Researcher: The target is a bacterial large polyvalent protein associated domain-containing protein: MSEQKCRKVYVPVNLDVDAEGNIRPRLIRWIDGRVYEIDRLKHKCRAASTKVGGCGIRYTVMIGGHESFLYNEDEKWFVEAKEQCL

The starting antibody Fv, numbered sequentially along each chain (heavy, HC; light, LC), is: VH: QVQLQQSGPRLVRPSQTLSLTCAISGDSVSSTSSIWSWIRQSPSRGLEWLGRTYYVSKYYNDYAVSVKSRITVNPDTSRNQFTLQLNSVTPEDTALYYCARSFVEILGPLTGLDYWGQGTLVTVSS VL: QSALTQPASVSGSPGQSITISCTGTSSDIGAFDFVSWYQQHPDKAPKVLLYEVSKRPSGVSSRFSGSKSGNTASLTISGLQAEDQADYHCSSIARNSTLVFGGGTKLTVL

Folding the sequences together gives this model.
């Protein structure tokens, strides 16, 4: 287990919004063109990102069996992008 | 450690299909942390990226514009390998073909091509 | 014609520093911080030296460093050694989700 540096990355998101205004994120387009389909929305709450700063509605989502946070910060969407691997 | 072992024919006739296989050890073709690419190298065009396959919830492909109408890259999970098919080849497709990996984390950095196969020189000739 | 432009050759003496340029466009190098550099010795597959402009994989000497300004990325090799004699290739992600390479640079160590 190693410490992972992160940076704030704003991303395009596809959303479904139902007639009552509930938002369900469907996918994220990554900065290199890759697509991350969101398999499941687990939870949402108002929260701050302690790793990269910012606050808004945090969506806890599953992508490829991996849990991730997606933030809606005043209609701009960001993730906590990992800066290092290997 | 990750190793990539290539196989396939070294001579292909014009208008036929070039098919190559890249067998993977030390990693999985279905790993969400890896991207699997084909690259070729010729004296006239240097290194040329052809396409990739990767898995995040399902398999995706991206292909270079120059070959997009003729190329298919397929994963094979049962044999832990991925393949290149390039249709309707001409002598201009003569090159040294490599498979290669990029390491990636979901919503994370994309490394360069950190593991490469041994290369397969494919000649397209009558 | 390569999508990214590199000098065809560069040379240097042992102990010196050299820099290899890689120039693209606002649609590749200028748009993203996904420049990689590869070293290729004769009859060998390329080996990654740097990724994301300046990051070194484990096991790559700190003599190799990278930078980027505008549409141009640079690889700097300090303390030049005989074994650095090789071909060097740059690559970048492009806006259309493709990977592009430079034409390569032959480094000669005199």
């Amino acid at each position: 287990m190693s410490e992972q540096k992160c940076r704030k990355v704003y991303v395009p998101v596809n959303l479904d919004v139902d007639a009552e205004g509930n938002i369900r994120p469907r996918l994220i387009r990554w900065i290199d063109g890759r697509v991350y389909e969101i398999d499941r929305l687990k939870h949402k709450c108002r929260a701050a990102s302690t790793k990269v700063g910012g606050c808004g509605i945090r969506y806890t989502v599953m992508i490829g069996g991996h849990e991730s946070f997606l933030y809606n910060e005043d209609e701009k969407w960001f993730v906590e992008a990992k800066e290092q691997c290997l | 450690q990750v190793q990539l072992q290539q196989s396939g024919p070294r001579l292909v006739r014009p208008s036929q299909t070039l098919s190559l296989t890249c067998a993977i050890s030390g990693d999985s073709v279905s790993s969400t942390s890896s991207i699997w690419s084909w690259i070729r190298q010729s004296p006239s065009r240097g290194l040329e990226w052809l396409g990739r396959t990767y898995y995040v919830s399902k398999y995706y492909n991206d292909y270079a514009v120059s070959v997009k109408s003729r190329i298919t890259v397929n994963p094979d999970t049962s044999r832990n390998q991925f393949t290149l098919q390039l249709n309707s080849v001409t002598p201009e497709d003569t090159a040294l073909y490599y498979c290669a990996r990029s390491f990636v984390e979901i919503l994370g950095p994309l490394t360069g091509l950190d593991y490469w196969g041994q290369g397969t020189l494919v000649t397209v000739s009558s | 014609q390569s999508a990214l432009t590199q000098p065809a050759s560069v040379s240097g003496s042992p102990g010196q520093s050299i820099t290899i340029s890689c120039t693209g466009t606002s649609s590749d190098i200028g748009a993203f911080d996904f420049v990689s550099w590869y070293q290729q010795h004769p009859d060998k597959a390329p080996k990654v030296l740097l990724y994301e402009v300046s990051k070194r994989p484990s096991g790559v000497s700190s003599r190799f460093s990278g930078s980027k300004s505008g549409n141009t990325a640079s690889l700097t090799i300090s303390g030049l050694q005989a074994e650095d004699q090789a071909d060097y290739h740059c690559s970048s992600i492009a806006r259309n989700s493709t990977l592009v390479f430079g034409g390569g640079t032959k480094l000669t160590v005199l």

Modeller: All structures and shifts in binding here are computed, not measured.

Researcher: What does HC Ser57Glu/Tyr60Ser/Val104Ala do?

Modeller: Predicted binding is about unchanged, so the start remains the baseline. HC Glu57 hydrogen-bonds to the target backbone at Asp39 and Gly64, but sits near the acidic Glu37 and Asp39. HC Ser60 loses target Val35 and Glu37, and HC Ala104 hardly reaches target Arg34. Gains and losses may cancel.

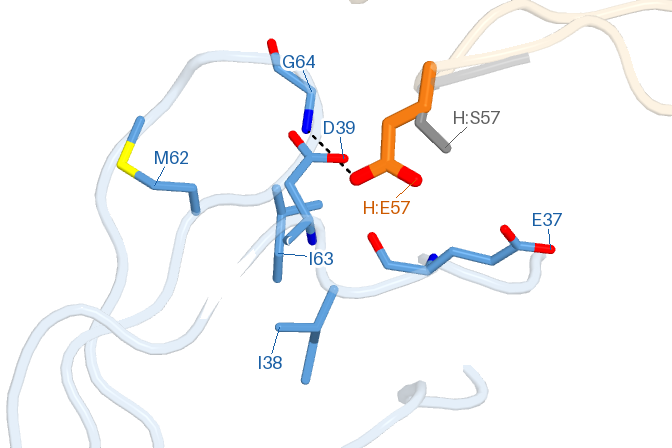
HC Ser57Glu near target Glu37, Asp39 and Gly64, with the old side chain gray, the new orange and target residues blue. Here and below, any dashes link polar atoms that lie close in one sampled model; the text follows the consensus of the predictions, so the two can differ.

Researcher: And HC Pro109Leu/Leu110Ile/Asp114Thr?

Modeller: This variant ranks higher and becomes the baseline. HC Leu109 trades proline's packing against target Lys82 and Gln84 for Ala81 and a backbone hydrogen bond with Lys82. HC Ile110 settles against target Asp32, and HC Thr114 reaches target Leu86. No single change can take the credit.

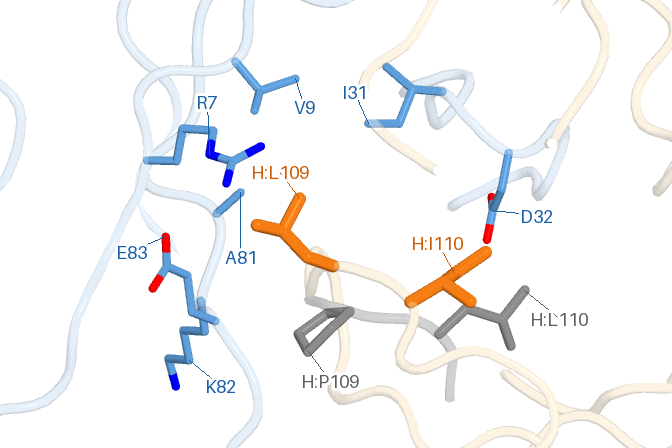
HC Pro109Leu/Leu110Ile beside target Asp32, Ala81 and Lys82.

Researcher: What about HC Leu109Pro with LC Lys55Arg?

Modeller: The calculation favors the pair, and both are kept. HC Pro109 gives up the backbone bond but lies against target Lys82 and Gln84, while LC Arg55 loses lysine's salt bridge to target Glu83. HC Arg52 gains one to target Asp32, but others break, so the contacts don't readily explain the gain.

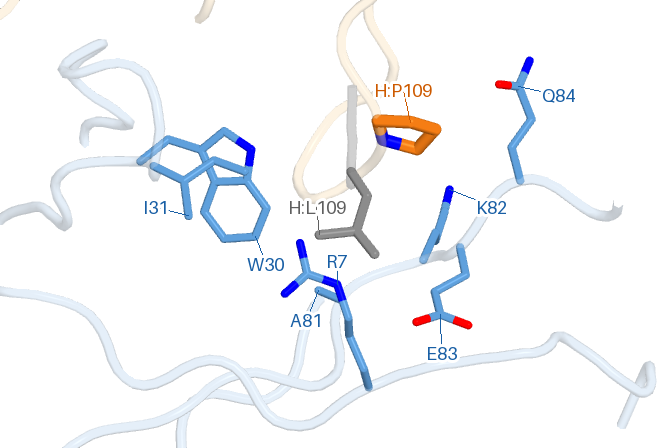
HC Leu109Pro beside target Lys82, Glu83 and Gln84.

Researcher: How does HC Tyr54Trp/Val56Tyr/Lys58Asn fare?

Modeller: It ranks far lower and is dropped. In the baseline, HC Tyr54 and Val56 rest on the target strand at Arg34 and Tyr36. Larger rings may not fit there, but the variant cannot be placed reliably, leaving the cause uncertain.

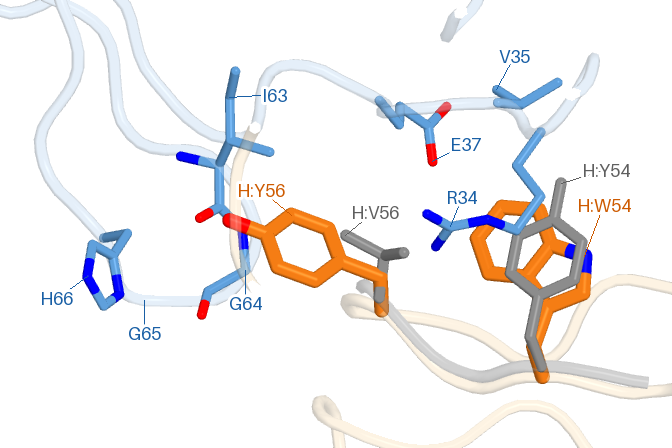
HC Tyr54Trp/Val56Tyr, overlaid on the baseline pose, near target Arg34, Val35 and Ile63.

Researcher: And HC Thr114Asp with LC Thr98Pro?

Modeller: The predicted effect is roughly neutral, so neither is kept. HC residue 114 has no stable target contact either way, and LC Pro98 only grazes target Asp32. Salt bridges to target Glu37 and Lys82 return without evident benefit.

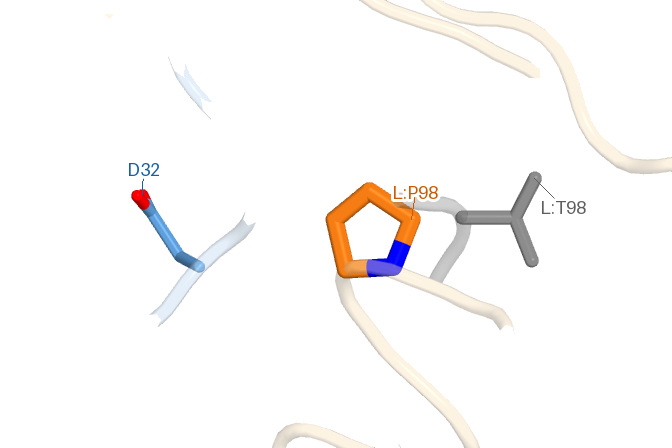
LC Thr98Pro near target Asp32.

Researcher: What about LC Thr98Pro alone?

Modeller: Predicted binding is improved, making this the baseline. Proline adds little direct contact, but LC Phe32 and Phe34 now meet target Ile31, so its rigid ring may help organize the neighbouring loops. By comparison, HC Thr114Asp seems to cancel this benefit in the previous variant.

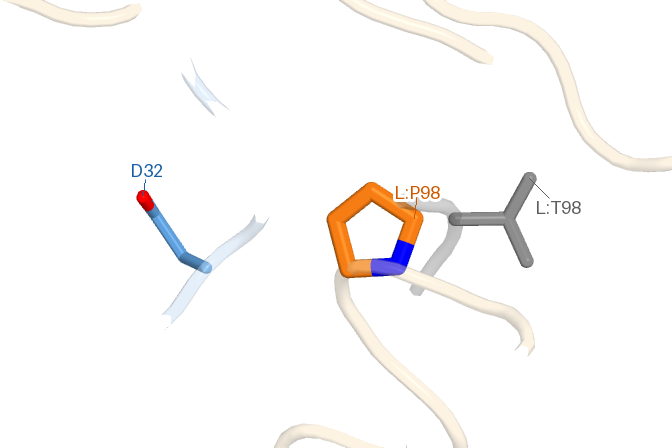
LC Thr98Pro beside target Asp32.

Researcher: What comes of HC Tyr60Ser/Leu107Phe with LC Arg55Lys?

Modeller: The predicted effect is positive, and all three carry forward. HC Phe107 keeps leucine's contacts with target Trp30, Tyr36 and Val79 and adds Ile28 and Ser68, plausibly filling this largely hydrophobic patch. LC Lys55 bonds to the backbone of target Glu83, while HC Ser60 gives up target Val35 and Glu37. Their contributions cannot be separated.

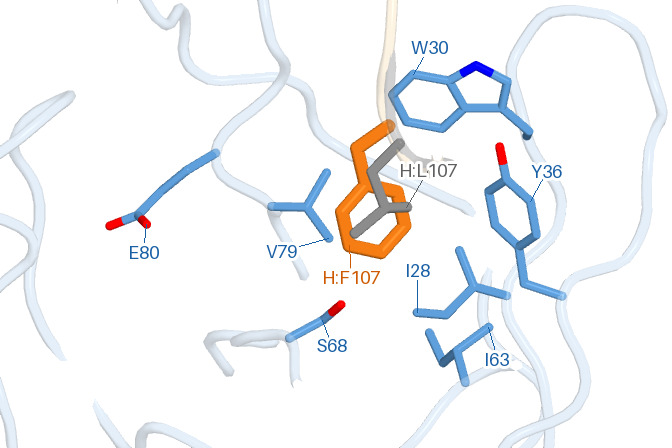
HC Leu107Phe among target Ile28, Trp30, Tyr36 and Val79.

Researcher: And HC Ile106Gly/Ile110His?

Modeller: Predicted binding is sharply reduced, so the baseline stands. HC Gly106 has no side chain to cover target Ile63 and His66, and HC His110 only brushes target Asp32, where isoleucine sits snugly. Lost packing and a floppier loop are plausible causes.

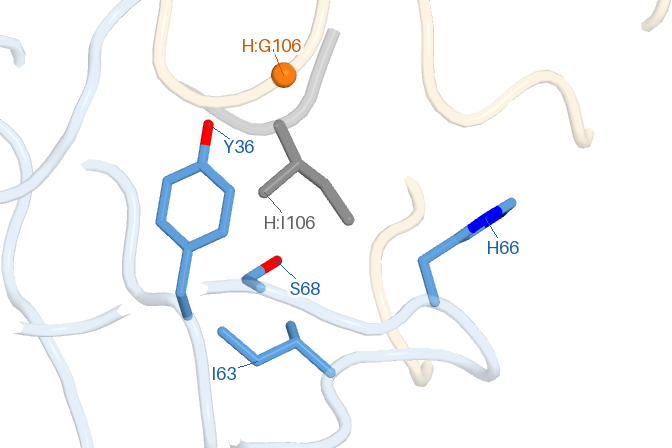
HC Ile106Gly near target Tyr36, Ile63 and His66.

Researcher: How about HC Gly108Ala/Thr111Ile?

Modeller: It ranks lower and is set aside. HC Ala108 touches target Lys82 but loses glycine's backbone bond to target Trp30, while HC residue 111 contacts target Cys85 either way. HC Phe107 also loses its bond to target Tyr36, suggesting a shifted loop.

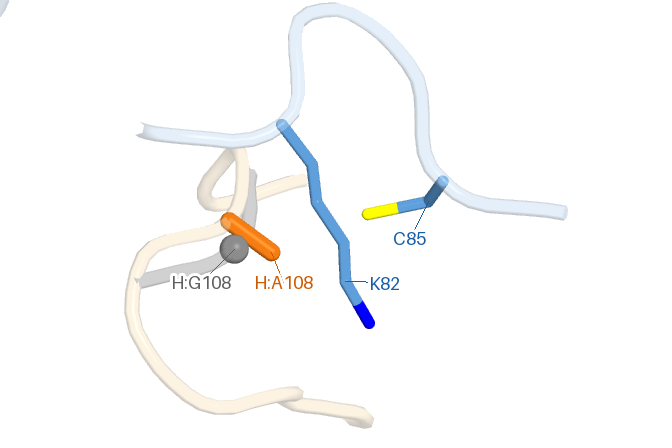
HC Gly108Ala near target Lys82 and Cys85.

Researcher: What does HC Phe107Leu/Pro109Leu with LC Lys55Arg do?

Modeller: The calculation strongly disfavors it, and nothing is kept. HC Leu107 exchanges target Ser68 for Ile63, and HC Leu109 bonds to target Lys82 but leaves Gln84 and Cys85. LC Arg55 pairs with target Glu83 yet approaches the target's positive Arg7. Repulsion may contribute, though the same arginine appears in an earlier favored variant.

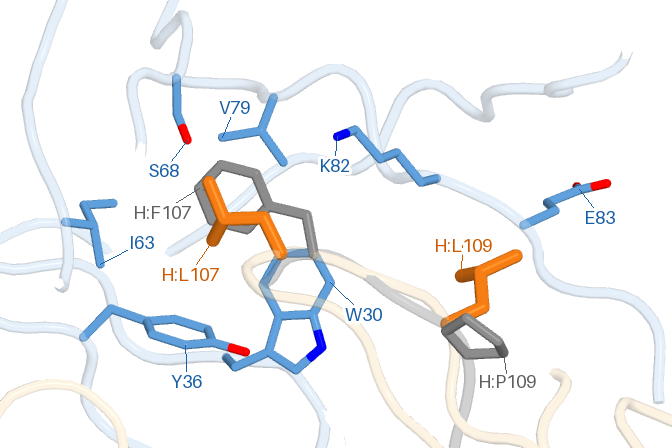
HC Phe107Leu/Pro109Leu near target Trp30, Tyr36 and Lys82.

Researcher: And HC Thr114Asp by itself?

Modeller: The predicted effect is negative, so threonine stays. Neither residue holds a target contact, but the backbone bonds from HC Phe107 and Gly108 to target Tyr36 and Trp30 disappear, which suggests an indirect effect on CDR-H3.

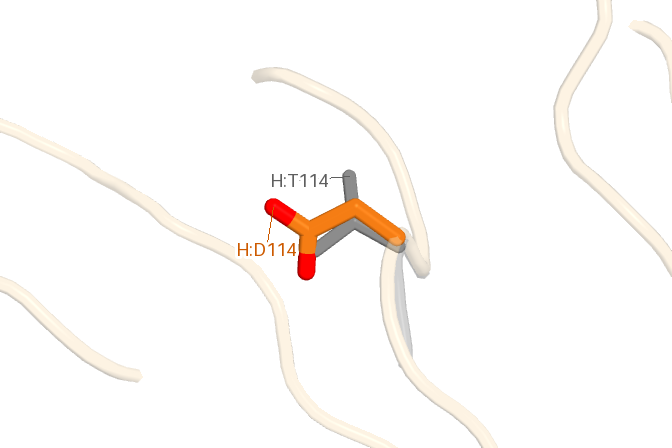
HC Thr114Asp, with no target residue near enough to show.

Researcher: What about HC Phe107Leu/Pro109Leu/Thr114Asp?

Modeller: Predicted binding is improved, and this becomes the baseline. HC Leu107 covers less of the target than phenylalanine but keeps Trp30, Tyr36 and its backbone bonds. HC Leu109 gains target Arg7, Ala81 and a backbone bond with Lys82, something proline's nitrogen cannot donate. HC Asp114 meets target Leu86, and HC Glu105 hydrogen-bonds to target Gln84. Each change also occurs in a disfavored variant, so their value appears to depend on context.

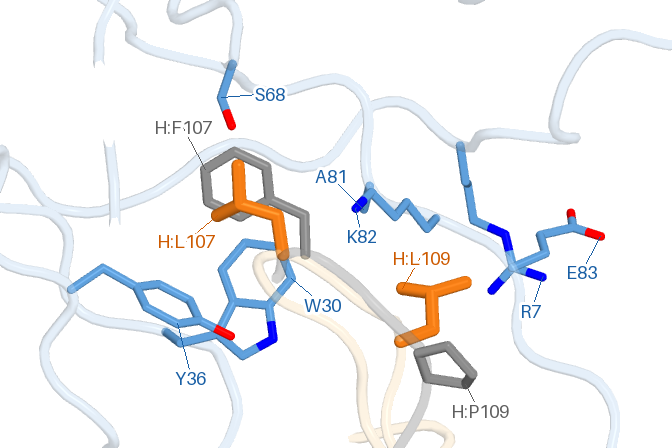
HC Phe107Leu/Pro109Leu among target Arg7, Trp30, Tyr36 and Lys82.

Researcher: How does HC Ile35Tyr/Val104Ala/Leu109Pro compare?

Modeller: It ranks far lower, leaving the baseline in place. HC Tyr35 still contacts target Arg34, but HC Ala104 mostly withdraws from it. HC Pro109 loses the bond to target Lys82, and HC Arg52 its salt bridge to target Asp32. Any of these losses could matter.

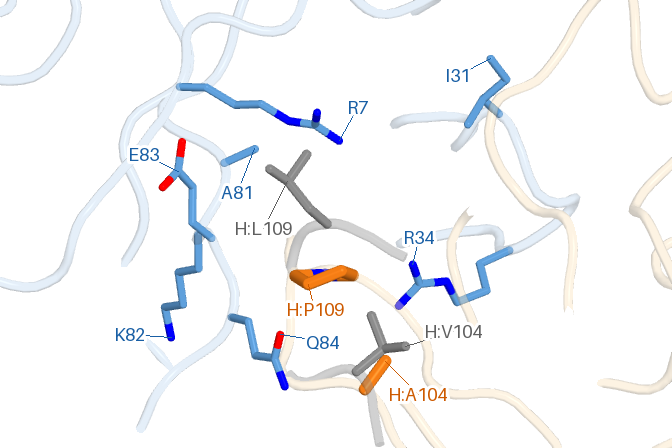
HC Val104Ala/Leu109Pro near target Arg34, Lys82 and Glu83.

Researcher: And LC Phe32Tyr?

Modeller: The predicted effect is strongly negative, so phenylalanine stays. With the added hydroxyl, the ring only skims target Ile31, and HC Glu105 loses its bonds to target Gln84. A polar group may suit this hydrophobic contact poorly.

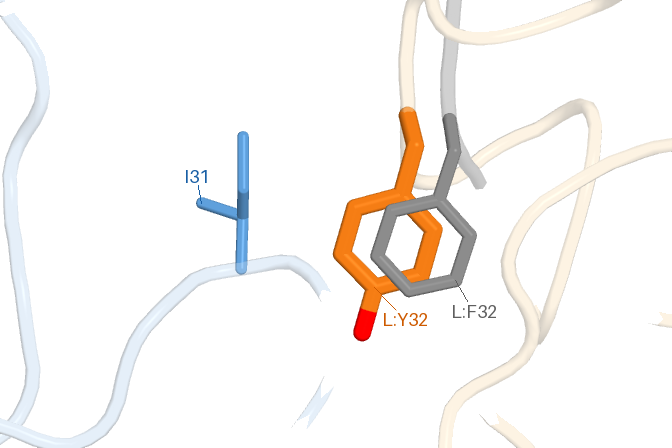
LC Phe32Tyr beside target Ile31.

Researcher: What happens with HC Thr32Ser/Val56Arg/Leu109Pro?

Modeller: It is heavily disfavored by the calculation and discarded. A long, charged arginine may be a poor substitute for HC Val56 against target Tyr36 and Ile63, and proline would remove the bond from HC Leu109 to target Lys82. Without a dependable model of this complex, that remains conjecture.

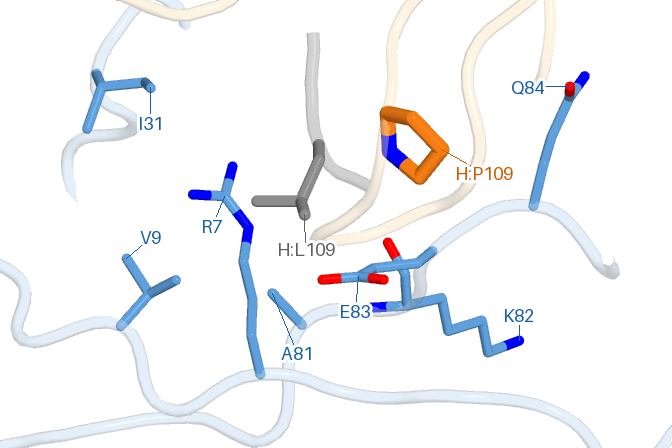
HC Leu109Pro near target Arg7, Ala81 and Lys82.

Researcher: What about HC Glu105Asp?

Modeller: Predicted binding is greatly reduced, and glutamate is retained. HC Glu105 lies along target Lys82 and hydrogen-bonds to Gln84, whereas aspartate makes only glancing contact with target Tyr36. The charge is the same, so reach probably matters.

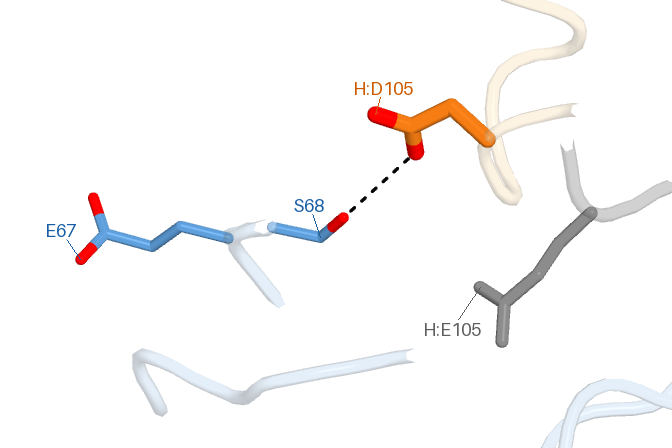
HC Glu105Asp, with the old binder overlaid on the new pose, near target Glu67 and Ser68.

Researcher: And HC Ile106Val/Leu107Phe with LC Pro57Leu?

Modeller: This variant ranks much lower and is not adopted. The shorter HC Val106 keeps target His66 but loses Tyr36, Ile63, Gly64 and a bond to Lys82. LC Leu57 gives up proline's contact with target Leu86. HC Phe107 covers more surface, apparently without offsetting these losses, and no longer bonds to target Tyr36.

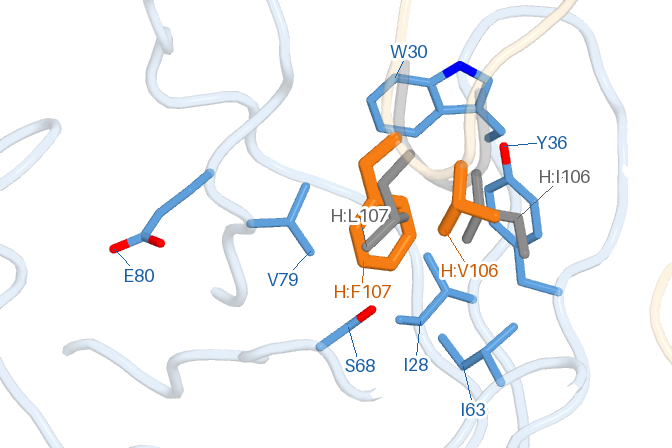
HC Ile106Val/Leu107Phe among target Trp30, Tyr36 and Ile63.

Researcher: Which design ranks highest overall?

Modeller: The one carrying HC Tyr60Ser/Pro109Leu/Leu110Ile and LC Thr98Pro, which ranks far above the start: VH: QVQLQQSGPRLVRPSQTLSLTCAISGDSVSSTSSIWSWIRQSPSRGLEWLGRTYYVSKYSNDYAVSVKSRITVNPDTSRNQFTLQLNSVTPEDTALYYCARSFVEILGLITGLDYWGQGTLVTVSS VL: QSALTQPASVSGSPGQSITISCTGTSSDIGAFDFVSWYQQHPDKAPKVLLYEVSKRPSGVSSRFSGSKSGNTASLTISGLQAEDQADYHCSSIARNSPLVFGGGTKLTVL

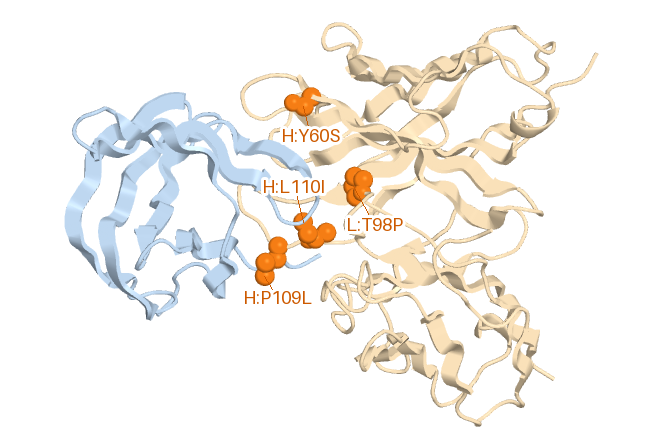
The final complex, target pale blue and binder pale orange, with side chains that differ from the start as orange spheres.

Researcher: What does this target want from a binder?

Modeller: The predictions favor an interface centred on CDR-H3. That means a full-length HC Glu105 reaching target Gln84, a bulky aliphatic HC Ile106 against target Ile63 and His66, and a large hydrophobic residue at HC 107 over target Trp30 and Tyr36. HC Gly108 and Leu109 add backbone bonds to target Trp30 and Lys82.

Around that loop, they favor nonpolar side chains: HC Val56 on target Tyr36, HC Val104 on target Arg34, LC Phe32 on target Ile31 and LC Pro57 on target Leu86. LC Pro98 seems to help indirectly.

They argue against shortening HC 105 or adding a hydroxyl at LC 32 and, less certainly, against trimming HC 106 or enlarging HC 56 or 108. Preferences at HC 107, 109 and 114 and LC 55 appear to shift with the surrounding sequence, so those positions are best judged in combination.